Biochemist: The target is a bacterial RNA 2',3'-cyclic phosphodiesterase: MFLALWPPPELATRLHRVATQQFADQHARCLTAAQIHLTLFYLGPSDTEQRRCAEKVATTLETPPFTLALSRLGHWPRPRVGWIAPEESPLGLITLVSRLQPGLGECGFRIDSRPWQAHLTLVRKLRRPPLSEAIEQPLLWPVSEFVLVESRTRPTGVEYRILQRWPLNDQDLRENHRLC

The starting binder is a nanobody: DVQLVESGGGLVQPGGSLRLSCAASGRGASNLDMGWFRQAPGKAREFVVAILVFGYTLDAVSLEGRFTISRDNAKNTVYLQINSLRPEDTAVYYCASINIRLSSNKQVVVEVDYWGQGTLVTVSS

How does it sit?

Structural biologist: Every structure and outcome here is computed, and none of these binders has been made or assayed. Numbering is sequential along each chain, with no antibody scheme.

The nanobody lies against a target helix. In CDR1, D33 hydrogen-bonds to target S98. In CDR2, V53 meets target Q101, Y56 meets target I94, and F54 nestles among target I94, V97, S98 and W116. From CDR3, I100, L102 and V108 together cover target P64, L91, T95 and S98.

Biochemist: Does L52W with L102V hurt or help binding?

Structural biologist: It is predicted to hurt badly. Binder L52 in CDR2 only grazes target I94 and S98, while L102 rests against target P64, L91 and T95. The variant has no reliable placement, so its contacts are unknown. Tryptophan may crowd the helix, or valine may fall short of it. The starting design remains the incumbent, our best so far.

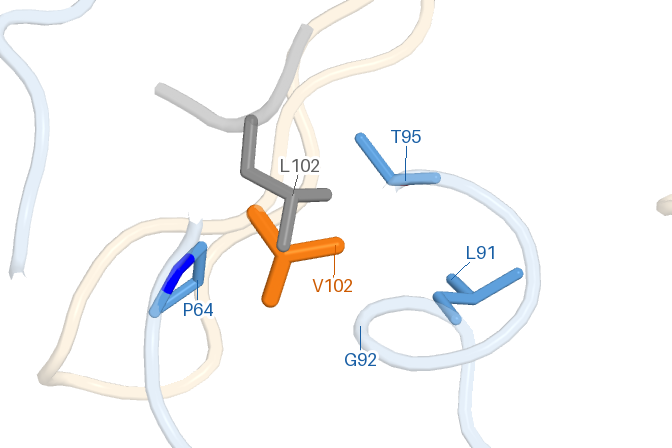
Binder L102V is shown with target P64, L91, G92 and T95, with the old side chain gray, the new one orange and target residues blue. Dashes in these pictures mark polar contacts in a single prediction; the description keeps to bonds found in a majority of the models.

Biochemist: Does the variant with N31I and S104Y gain or lose affinity?

Structural biologist: It loses predicted affinity. N31 in CDR1 contacts target I111, and S104 in CDR3 brushes target D172. Larger, greasier side chains may not suit these spots, but the variant's position is too uncertain to tell.

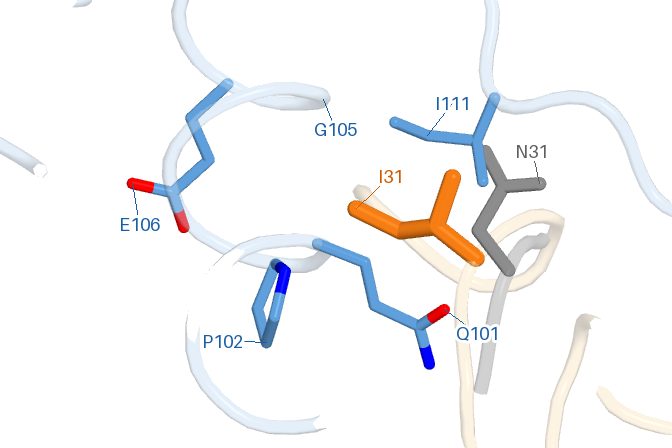
Binder N31I is shown with target Q101, P102, G105, E106 and I111.

Biochemist: Which direction does affinity move with V108R?

Structural biologist: Sharply downward, in the prediction. Binder V108 makes a nonpolar contact with target L91, and with arginine no convincing complex emerges. A long, charged side chain is probably a poor partner for that leucine.

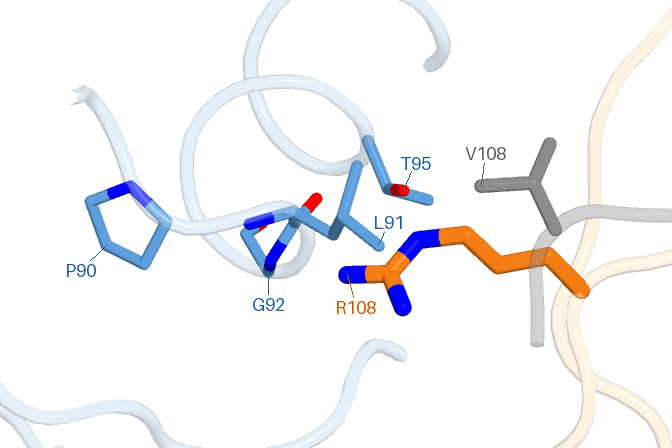
Binder V108R is overlaid on the incumbent's pose, with target P90, L91, G92 and T95.

Biochemist: With I100W and K106Y, does the binder become less sticky?

Structural biologist: Yes, much less sticky, as modelled. In CDR3, I100 lies against target T95 and S98, and K106 forms a salt bridge with target D170. Tyrosine cannot keep that charge pairing, and tryptophan may be too bulky. The variant cannot be placed reliably, and either substitution could be responsible.

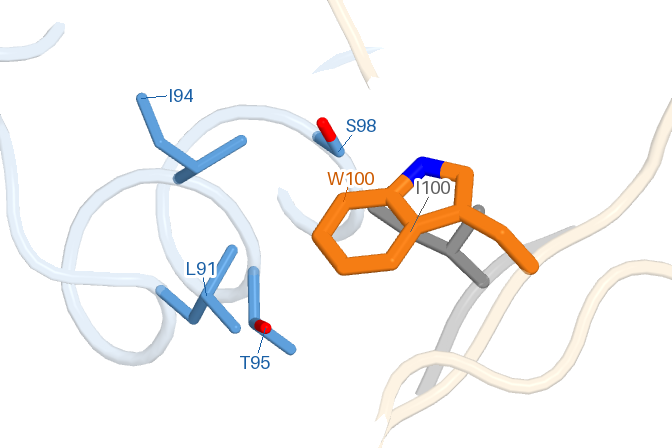
Binder I100W is shown with target L91, I94, T95 and S98.

Biochemist: Suppose I claim that Y56T with S104D beats the incumbent. Do you agree?

Structural biologist: I disagree; it is predicted to bind far worse, with no settled position. Threonine may not reach target I94 as the ring of binder Y56 does. Binder S104 also sits near target D172, so aspartate could bring like charges together.

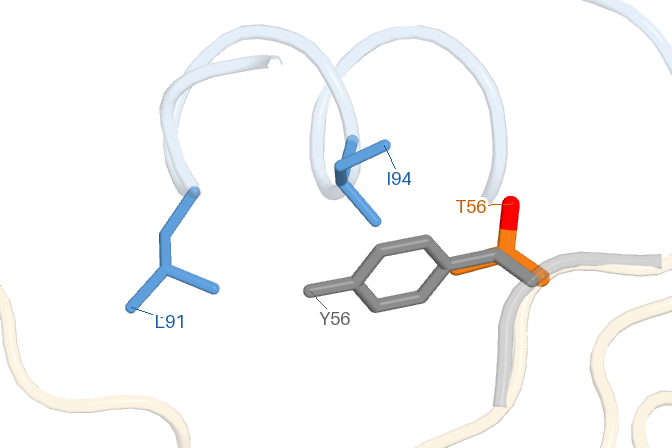
Binder Y56T is overlaid on the incumbent's pose, with target L91 and I94.

Biochemist: Would you expect Y56V with R101K to help engagement?

Structural biologist: No, it is expected to hinder it greatly. R101 in CDR3 only skims target T95 and R99, and lysine preserves its charge. That casts suspicion on losing the ring of binder Y56 against target I94, although the substitutions come together and yield no trustworthy structure.

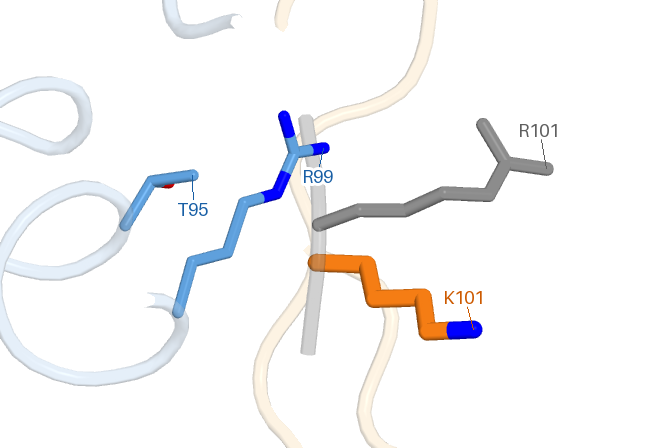
Binder R101K is shown with target T95 and R99.

Biochemist: Does D33Q hurt or help?

Structural biologist: It helps predicted binding and becomes the incumbent. Binder D33 hydrogen-bonds to target S98. Glutamine keeps that interaction, also bonds to the serine's backbone and packs against it, probably because it is longer and its neutral amide can donate hydrogen bonds.

The nanobody shifts, bringing V53 against target V97 and S98, and F54 against target F41. Binder F54 leaves target I94 and S98, and binder N31 leaves target I111.

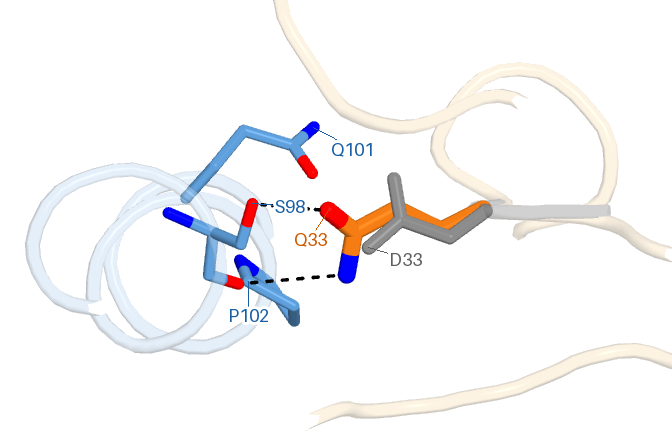
Binder D33Q is shown with target S98, Q101 and P102.

Biochemist: On that background, does Y56L with I100Y gain or lose affinity?

Structural biologist: It loses a great deal of computed affinity. In the incumbent, Y56 hydrogen-bonds to target S89 and contacts target I94 and W116, while I100 sits on target T95 and S98, its backbone bonding to target R99. Leucine lacks the hydroxyl, and tyrosine may overfill the isoleucine's space, though there is no dependable pose to confirm either.

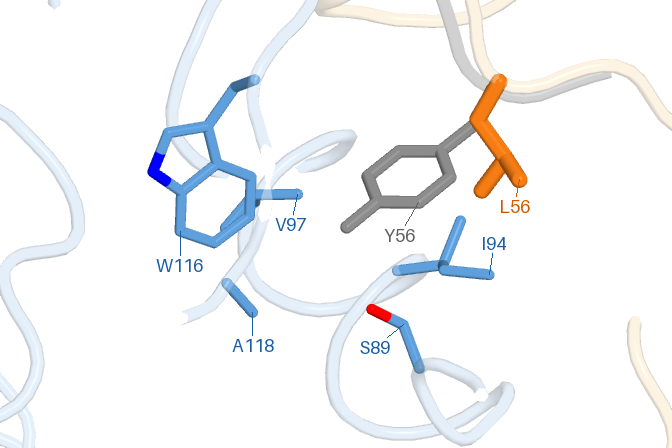
Binder Y56L is overlaid on the incumbent's pose, with target S89, I94, V97, W116 and A118.

Biochemist: Which way does affinity move with I100Y and V109N?

Structural biologist: Steeply downward, by prediction, leaving no clear binding arrangement. V109 in CDR3 has no lasting target contact, so tyrosine crowding target T95 and S98 is again plausible. Asparagine could also disturb the loop itself.

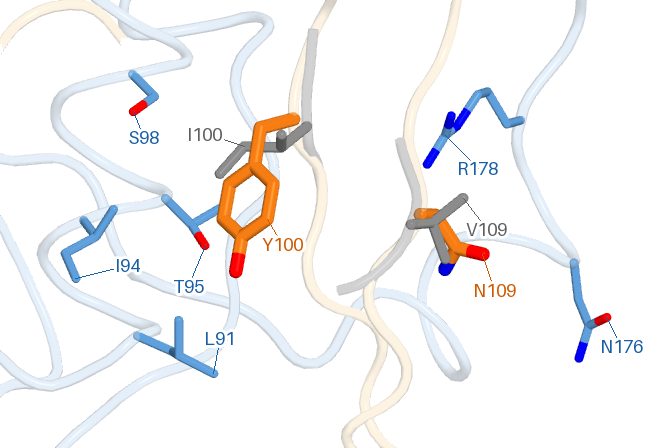
Binder I100Y and V109N are shown with target L91, I94, T95, S98, N176 and R178.

Biochemist: With Q33L and V110I, does the binder become less sticky?

Structural biologist: No, it is predicted to become far stickier, and both substitutions carry forward. Binder L33 gives up glutamine's hydrogen bonds to target S98 and lies against that serine and target P102, whose nonpolar ring should suit leucine. Position 110 in CDR3 has no persistent contact before or after.

The nanobody shifts again. Its N31 meets target Q101 and G105, bonding to the former's backbone, while F54 leaves target F41 and Y56 leaves target S89. Leucine offers the more visible explanation, but the pair cannot be separated.

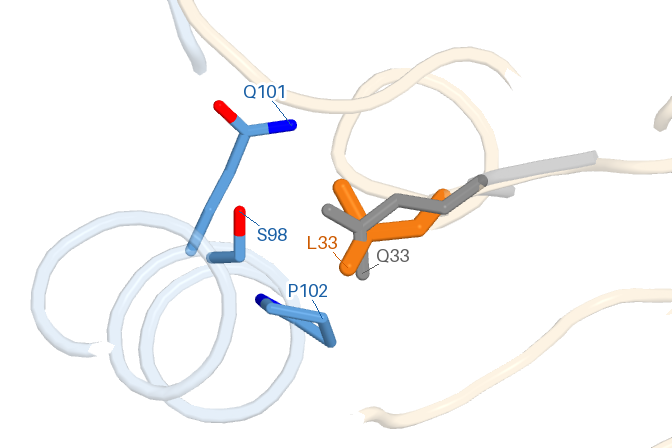
Binder Q33L is shown with target S98, Q101 and P102.

Biochemist: Suppose I claim that F54A with E111K beats this incumbent. Do you agree?

Structural biologist: I agree; it is modelled to bind better and becomes the incumbent. Binder F54 touches target S89, L93, I94, V97, W116 and A118, of which alanine keeps only W116. However, binder V53 gains a contact with target W116 and a hydrogen bond from its backbone to target S98, while the backbone of binder N31 loses one to target Q101.

Removing the ring may let its neighbor settle closer. Position 111 in CDR3 makes no stable contact either way, but its charge reversal could still contribute.

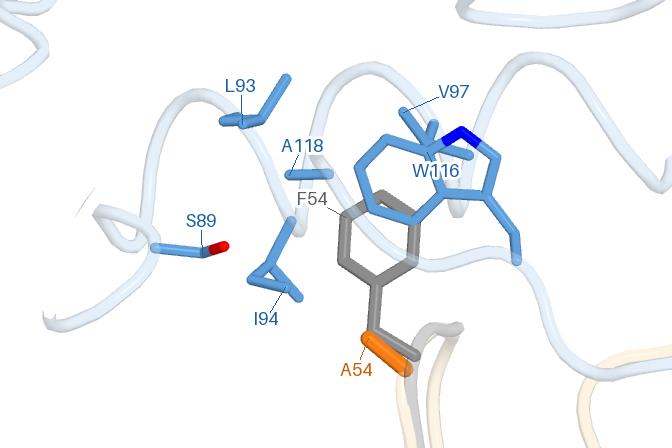
Binder F54A is shown with target S89, L93, I94, V97, W116 and A118.

Biochemist: Would you expect Y56D with L102F to help engagement?

Structural biologist: No, it is predicted to hinder it severely. Binder Y56 now covers target L91 and I94, and binder L102 covers target P64, L91 and T95. Aspartate would put charge against a greasy patch, and phenylalanine may fit poorly. Without a credible pose, both remain inferences.

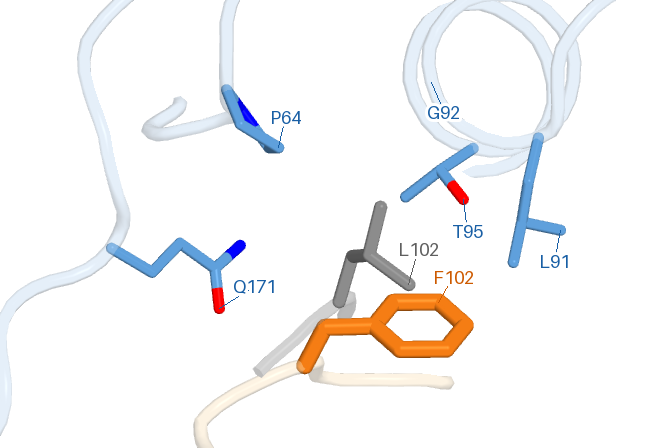
Binder L102F is overlaid on the incumbent's pose, with target P64, L91, G92, T95 and Q171.

Biochemist: Does S30L with I110M hurt or help?

Structural biologist: It hurts greatly in the prediction, and the nanobody sits differently. S30 in CDR1 grazes target R110 and I111, whereas leucine finds no steady partner. In this incumbent, I110 rests on target L179; methionine merely brushes target L91. Losing that packing may matter, but either substitution could drive the rearrangement.

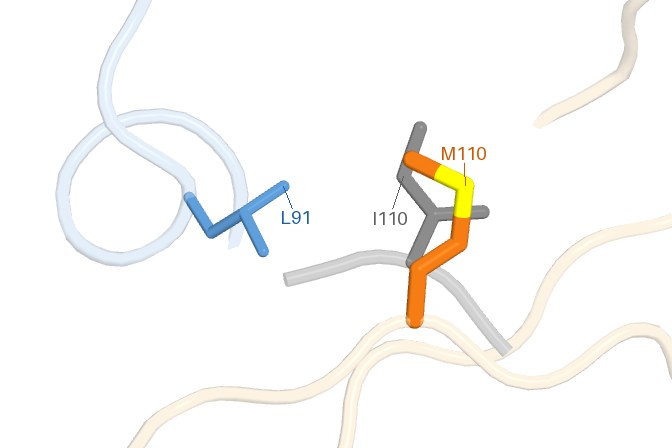
Binder I110M is shown with target L91, the incumbent overlaid on the variant's pose.

Biochemist: Does A54D with I100V gain or lose affinity?

Structural biologist: It loses heavily in predicted affinity, and its placement is uncertain. Aspartate would introduce charge where binder A54 meets target W116, while valine trims the side chain covering target T95 and S98. Either could loosen the fit.

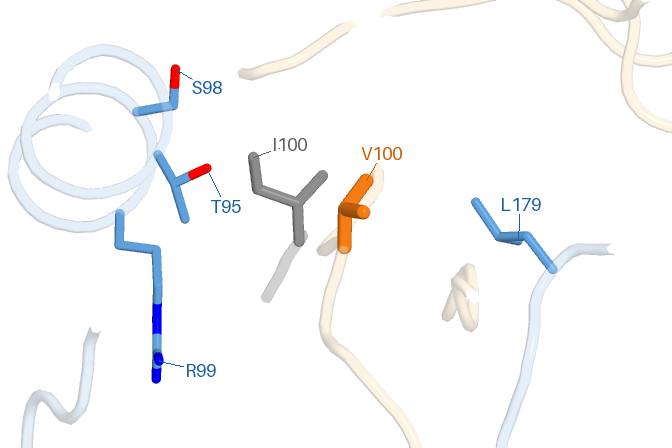
Binder I100V is overlaid on the incumbent's pose, with target T95, S98, R99 and L179.

Biochemist: Where does affinity go with Y56L and R101Y?

Structural biologist: Far downward, as computed. Binder L56 keeps tyrosine's contact with target I94 but loses target L91. Binder R101 lies against target E175, a plausible charge partner, whereas Y101 meets target R99. The backbones of binder V53 and I100 lose their hydrogen bonds to target S98 and R99, and binder N31 leaves target R110, suggesting a wider loosening.

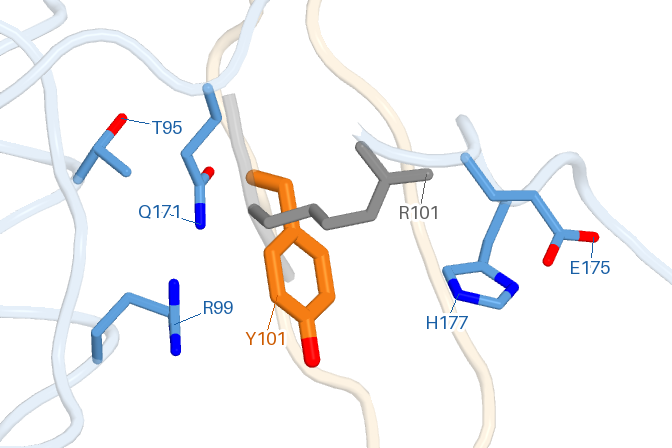
Binder R101Y is shown with target T95, R99, Q171, E175 and H177.

Biochemist: Which design is best overall?

Structural biologist: The one carrying D33L, F54A, V110I and E111K, which has a confidently modelled interface and is predicted to bind far better than the start: DVQLVESGGGLVQPGGSLRLSCAASGRGASNLLMGWFRQAPGKAREFVVAILVAGYTLDAVSLEGRFTISRDNAKNTVYLQINSLRPEDTAVYYCASINIRLSSNKQVVIKVDYWGQGTLVTVSS

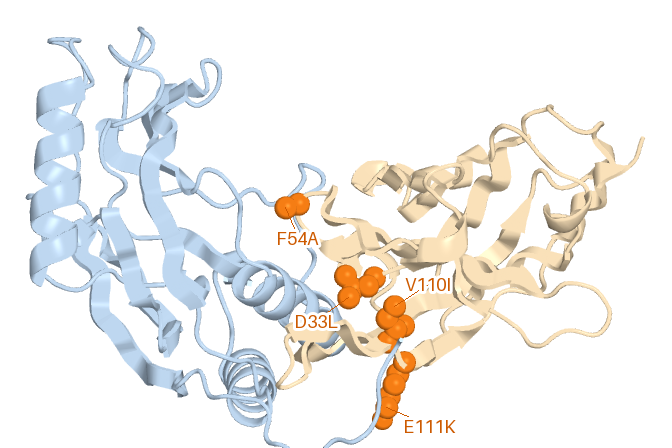
The final complex shows the target in pale blue and the binder in pale orange, with side chains that differ from the start as orange spheres.

Biochemist: What does this target want from a binder?

Structural biologist: The predictions favor well-sized nonpolar side chains along the target helix. Binder L33 covers target S98 and P102, V53 fits between the helix and target W116, and Y56 spans target L91 and I94. Binder I100, L102 and V108 continue that surface over target S98, T95 and L91, with I110 reaching target L179.

Polar interactions complete the fit. Binder N31 hydrogen-bonds to the backbone of target Q101, F109 and I111, and the backbones of binder V53 and I100 bond to the helix. At binder position 33, a neutral residue is favored over aspartate, and at 54, alanine appears sufficient.

The predictions argue against arginine at binder position 108. They also disfavor replacing Y56, resizing I100 or L102, and putting aspartate at 54, although those warnings all rest on paired substitutions.